Side-chain swaps in a minibinder against a CDI immunity protein

The target is a CDI immunity protein domain-containing protein from Bacillales, or possibly one domain of it. Its sequence is: MQESKKEKLLKLYYSHIGDGYFLDALNKFSNRQGFGIEDIWCVFANEYKSWEEDYFGETGVAYYFDYPAVENDEVITLDEKSFYIYLLDASEDYLTRNPTDEQEVKKYLKIIKSKLNITQIK

The site consists mostly of loops and strands and mixes aromatic residues with charged ones, many of them acidic. The binder has 70 residues, and the variants ranked here descend from this starting design: SEEERVRKSQGLRELRRALYRKFPAEASEIIAAALDRFLAINDPAEIESLLERIEPARDNPEELREILRQ

The two are predicted to dock like this:
């Protein structure tokens, strides 16, 4: 099965954050705030005002990939449900390497799920 | 006005990028303060004055907090 450009970029976002910043990112997400390192970063819709040029709507998350992290600058936008699905995948991967953080990660994921009103993911 | 909106938006974009590159822990707080400040400004001269103060302070979160205070 072909991996979409979106899937590759989201994997890049989390690999760029790495294990060192993953818990910091979860903390920011639990406050509906974006997180970034150098040329790869994200912003929640609530952090924009509707008069800004980069405004993309009332909900969701926009991810920015700037050169030289990628060959050409890229922006992708996810609705909050999709954001949470990719975050769950990244969290599972993180926990395979950092199993002692399981309770902390699960606590953040519960808060994030609640803050984003995600009701149809197990 | 449209010109004022574009100037505010350009300044905020540059500030977001600068802060998320170097100060991710502080970025959302400072951007929220900047948004509140720009919301209160309706004078083109005040917009430019604020942008001129922000630009050289981009690498100094404490200075940015002071500039954006009231």
């Amino acid at each position: 099965m072909q991996e979409s450009k979106k899937e590759k970029l989201l994997k890049l976002y989390y690999s760029h954050i790495g294990d060192g910043y993953f818990l910091d990112a979860l903390n920011k997400f639990s406050n509906r705030q974006g997180f970034g390192i150098e040329d790869i970063w994200c912003v929640f819709a609530n952090e924009y005002k509707s008069w800004e040029e980069d405004y993309f709507g009332e909900t969701g998350v926009a991810y920015y990939f700037d050169y030289p992290a990628v060959e050409n600058d890229e922006v992708i936008t996810l609705d909050e449900k999709s954001f949470y699905i990719y975050l769950l995948d990244a969290s599972e991967d993180y926990l395979t390497r950092n199993p002692t953080d399981e309770q902390e990660v699960k606590k953040y994921l519960k808060i994030i799920k609640s803050k984003l009103n995600i009701t149809q993911i197990k | 006005s449209e010109e004022e909106r574009v100037r505010k938006s350009q300044g905020l974009r540059e500030l977001r990028r600068a802060l998320y590159r170097k100060f991710p822990a502080e970025a959302s707080e400072i951007i929220a303060a900047a948004l509140d400040r720009f919301l209160a400004i309706n004078d083109p001269a005040e917009i430019e004055s604020l942008l001129e103060r922000i630009e050289p302070a981009r690498d100094n979160p404490e200075e940015l907090r002071e500039i954006l205070r009231q």

All structures are computed, as is every verdict on whether a swap strengthens, weakens or preserves binding; nothing is measured. Each mutant is made from the working design, the best so far, and compared with it. The starting design cannot be placed reliably on the target.

In the Leu35→Ala mutant, predicted recognition of the target is better. The binder now takes a defined position, with Ala35 in its second helix resting against target Lys49. The smaller side chain plausibly lets that helix approach the target. The swap is kept.

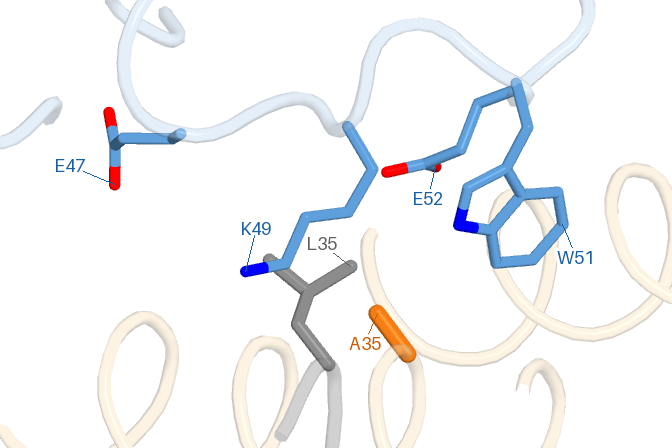
Leu35→Ala, with the old side chain in gray, the new one in orange, and target Glu47, Lys49, Trp51 and Glu52 in blue. The close-ups each come from a single predicted structure, whose polar contacts are dashed; only those that persist from model to model count as bonds in the text.

With Arg17→Leu, Ala35→Gly and Leu39→Lys in place, predicted binding is weaker. In the working design, Arg17 in the first helix forms a salt bridge with target Asp66, while Ala35 and Leu39 lie against target Lys49 and Trp51, respectively. The mutant has no dependable placement, and no single swap can be blamed.

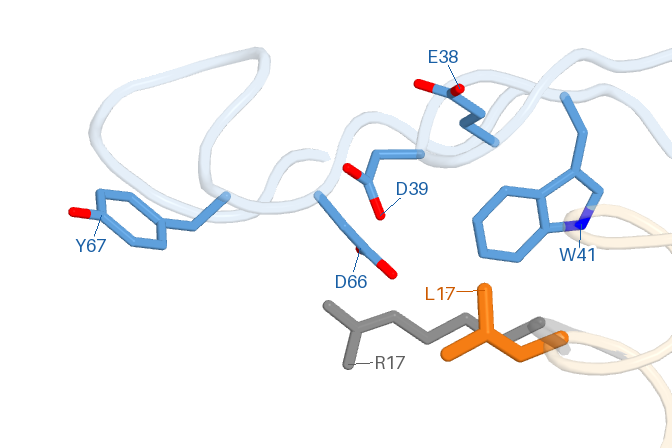
Arg17→Leu, with target Glu38, Asp39, Trp41 and Asp66.

Arg17→Asp is evaluated alone, and the result is a looser predicted binder. The model again fails to settle on a complex. Replacing the partner of target Asp66 with another acid probably turns attraction into repulsion, so Arg17 stays.

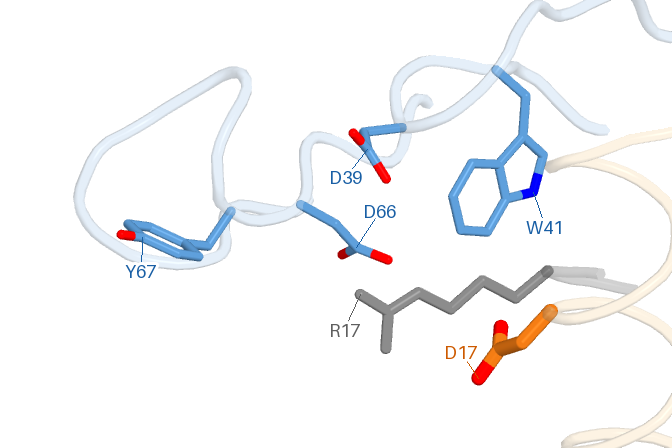
Arg17→Asp, with target Asp39, Trp41, Asp66 and Tyr67.

Relative to the working design, Leu39→Glu is predicted to bind far better. Leucine at this second-helix position touches only target Trp51. Glutamate lies against both Trp51 and Lys49, hydrogen bonding to the first and forming a salt bridge with the second, which suggests that this spot rewards a polar tip. Binder Ala25, in the loop between the helices, also gains a backbone hydrogen bond to target Lys28. Glu39 is carried forward.

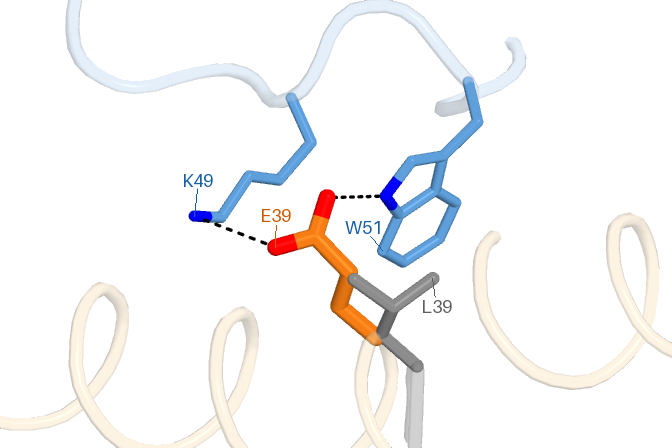
Leu39→Glu, with target Lys49 and Trp51.

Ser28→Thr, early in the second helix, is a predicted regression from the working design. Both residues touch target Gln33, but threonine loses serine's hydrogen bond to target Glu47, perhaps because its methyl group turns the hydroxyl away. Binder Ala25 also loses its bond to target Lys28, and a new contact between binder Arg21 and target Glu38 does not compensate.

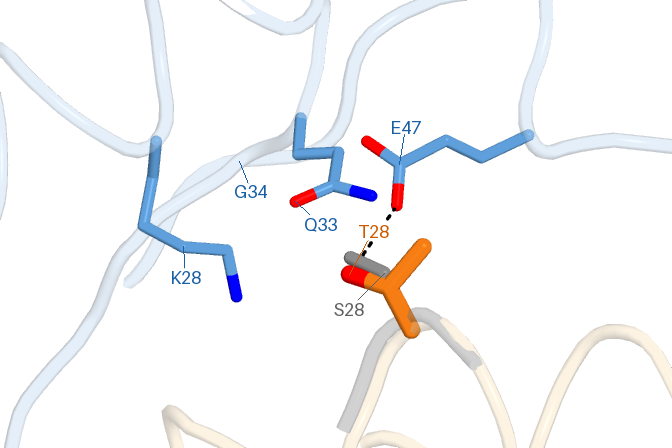
Ser28→Thr, with target Lys28, Gln33, Gly34 and Glu47.

The binder carrying Phe38→Met underperforms the working design in predicted binding. From the second helix, phenylalanine only grazes target Trp51, whereas methionine makes fuller contact. The contacts therefore do not explain the loss.

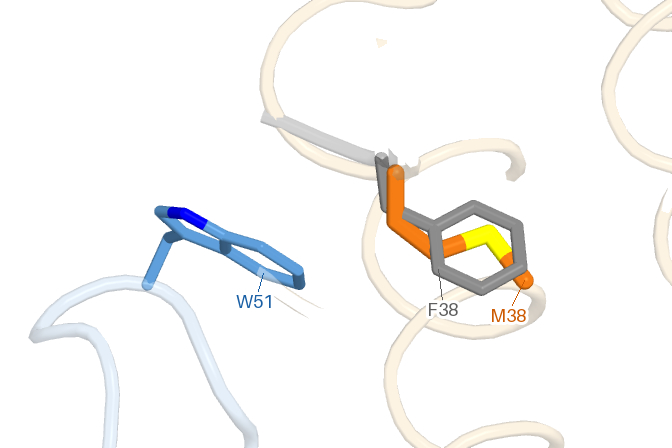
Phe38→Met, with target Trp51.

In the Arg16→Tyr mutant, predicted recognition is far poorer. Arg16 reaches from the first helix to lie against target Trp41 and Tyr48, hydrogen bond to the backbone of Glu47 and form a salt bridge with Glu52. Tyrosine lacks the charge and the multiple hydrogen-bond donors, which is probably why no reliable complex emerges.

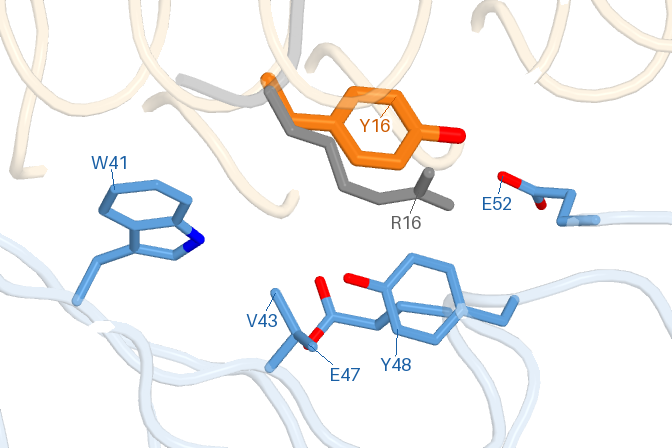
Arg16→Tyr, with target Trp41, Glu47, Tyr48 and Glu52.

With Pro24→Leu in place, modelled binding is far weaker. Pro24 sits in the binder's loop against target Phe35, and without it the binder's position becomes uncertain. Leucine is also hydrophobic, so the missing ingredient may be proline's compact shape or its restraint on the backbone.

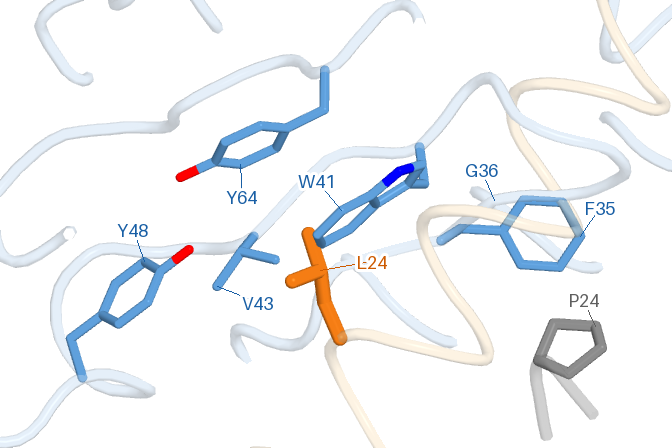
Pro24→Leu laid onto the earlier design's pose, with target Phe35, Gly36 and Trp41.

Val6→Arg, Arg17→Lys and Glu39→Gln are evaluated together, and the result is a tighter predicted binder. Arg6, in the first helix, touches target Glu53 as valine does. Lys17 rests on target Trp41, giving up arginine's contact and salt bridge with Asp66. Gln39 loses the salt bridge to target Lys49 but still touches it and keeps the hydrogen bond to Trp51, which binder Phe38 now also leans on. Those two salt bridges thus appear dispensable, although the gain cannot be assigned to one swap. All three are kept.

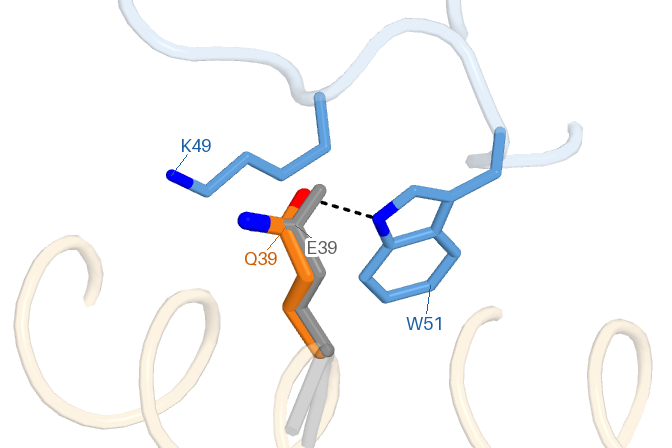
Glu39→Gln, with target Lys49 and Trp51.

Relative to this new working design, Gln39→Arg is expected to bind far worse. Arginine still touches target Trp51 but loses the hydrogen bond to it and the contact with Lys49, whose like charge may repel it. Farther away, binder Tyr20 loses its contact with target Gly36 and its backbone hydrogen bond with Ile37, and binder Ala25 loses its bond to target Lys28.

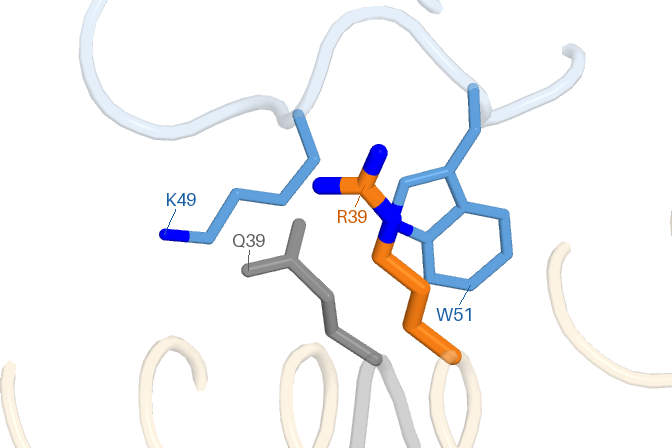
Gln39→Arg, with target Lys49 and Trp51.

Asp36→Asn, in the second helix, brings essentially no predicted change. A salt bridge with target Lys49 becomes a hydrogen bond, so a neutral polar partner seems to serve about as well. The working design keeps Asp36.

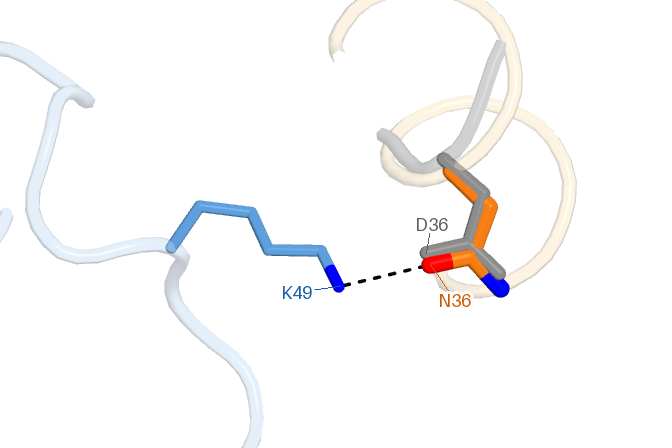
Asp36→Asn, with target Lys49.

The binder carrying Lys17→His falls short of the working design in computed binding. Histidine still meets target Trp41, but target Ile37 loses both its backbone bond with binder Tyr20 and its contact with binder Pro24. A shorter, mostly neutral ring may suit this acidic neighborhood less well than a flexible cation.

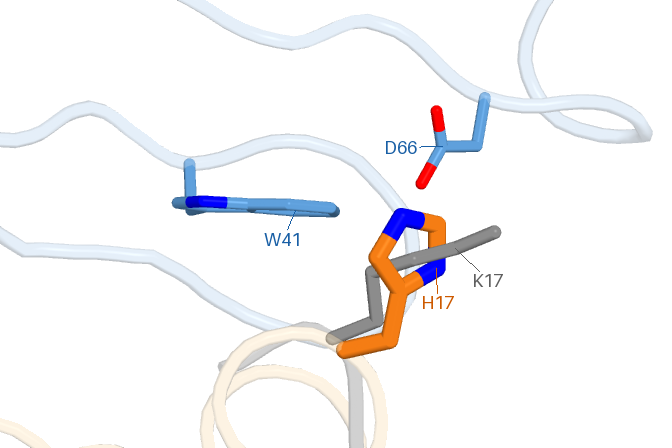
Lys17→His, with target Trp41 and Asp66.

In the Lys8→Phe mutant, predicted recognition is far poorer. Either side chain contacts target Trp51 from the first helix. With phenylalanine, however, binder Arg5 and Tyr20 lose their hydrogen bonds to the target backbone at Trp51 and Ile37, while binder Ser9 comes against target Glu52. The rigid ring may be pushing the helix out of position.

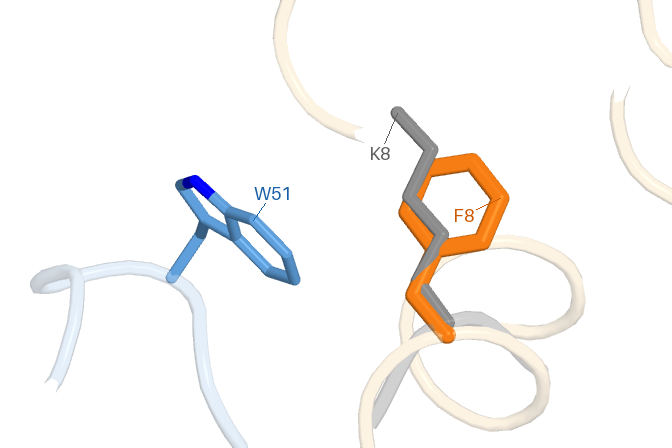
Lys8→Phe, with target Trp51.

With Tyr20→Phe, Ser28→Ala and Ala35→Arg in place, predicted binding is far weaker. Phe20 keeps most of tyrosine's packing but loses target Val43 and the backbone bond with Ile37. Ala28 has no hydroxyl to offer target Glu47. Arg35 bonds to that residue's backbone and touches target Glu52, but brings a positive charge close to Lys49. Binder Arg5, Arg16 and Asp36 also lose interactions with target Trp51, Trp41 and Lys49, respectively. Any of the swaps could contribute, and none is kept.

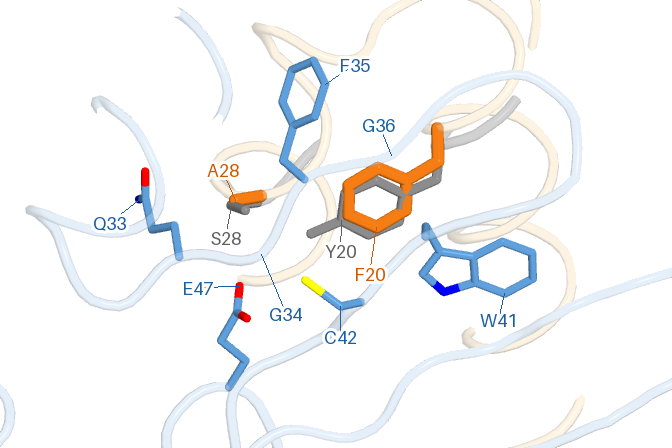
Tyr20→Phe and Ser28→Ala, with target Gln33, Phe35, Trp41 and Glu47.

Ala35→Phe is evaluated alone, and the result is a far looser predicted binder. Where alanine fits against target Lys49, phenylalanine leaves the binder without a reliable placement. Leucine does the same in the starting design, which supports the inference that space here is tight.

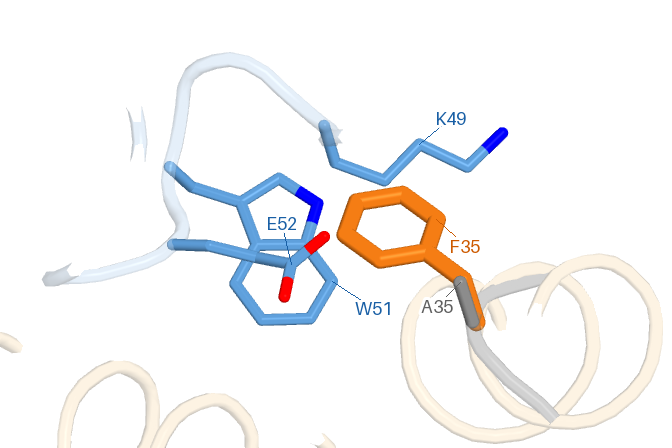
Ala35→Phe laid onto the earlier design's pose, with target Lys49, Trp51 and Glu52.

Relative to the working design, Arg6→Val is predicted to bind about the same. Both residues touch target Glu53, and the packing of binder Phe38 against target Trp51 lapses at no evident cost. This reversal suggests that the triple mutant's earlier gain owes more to Lys17, Gln39 or both. Arg6 stays.

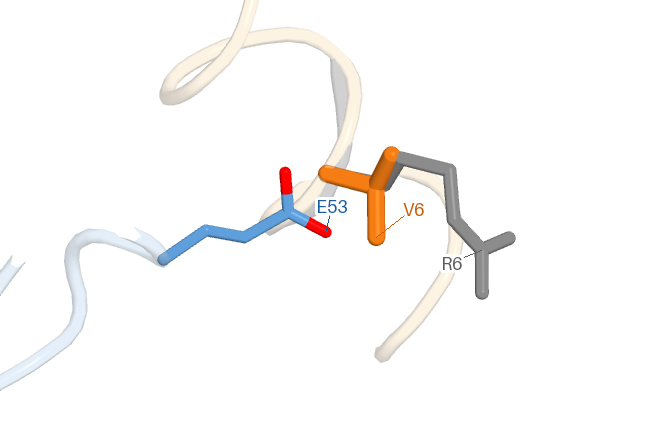
Arg6→Val, with target Glu53.

The best design overall carries Val6→Arg, Arg17→Lys, Leu35→Ala and Leu39→Gln. It has a confidently modelled interface and is predicted to bind far better than the start. Its sequence is: SEEERRRKSQGLRELRKALYRKFPAEASEIIAAAADRFQAINDPAEIESLLERIEPARDNPEELREILRQ

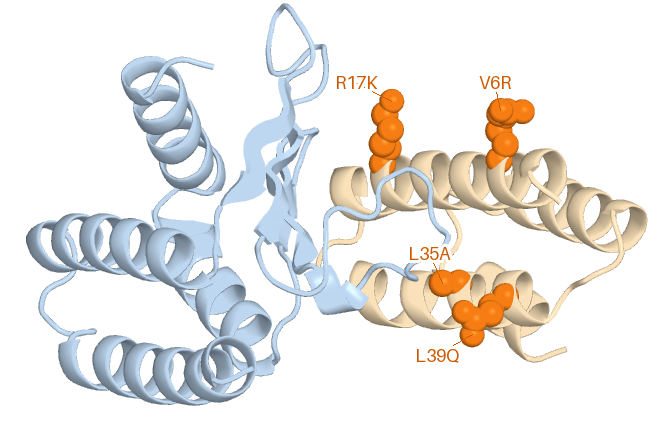
The whole final complex, with the target in pale blue, the binder in pale orange and the side chains that differ from the start as orange spheres.

The predictions favor a binder whose first helix covers the target's aromatic residues and pairs with its acids. Binder Arg16 does both, at target Trp41, Tyr48 and Glu52. Binder Tyr20 spreads over target Gly34 to Gly36 and bonds to the Ile37 backbone. Binder Arg5, Lys8 and Leu12 gather around target Trp51, while binder Arg13 pairs with target Glu53 and Asp54, and binder Arg21 with target Asp39.

Elsewhere on the binder, the models prefer a flexible cation at 17, proline at 24, serine at 28 for target Glu47, and phenylalanine over methionine at 38. Facing target Lys49, they favor a small alanine at 35, aspartate or asparagine at 36, and glutamine or glutamate at 39 to hydrogen bond with target Trp51. Position 6 accepts valine or arginine. The predictions argue against aromatic rings at 8 and 16, aspartate or histidine at 17, bulk at 35 and arginine at 39.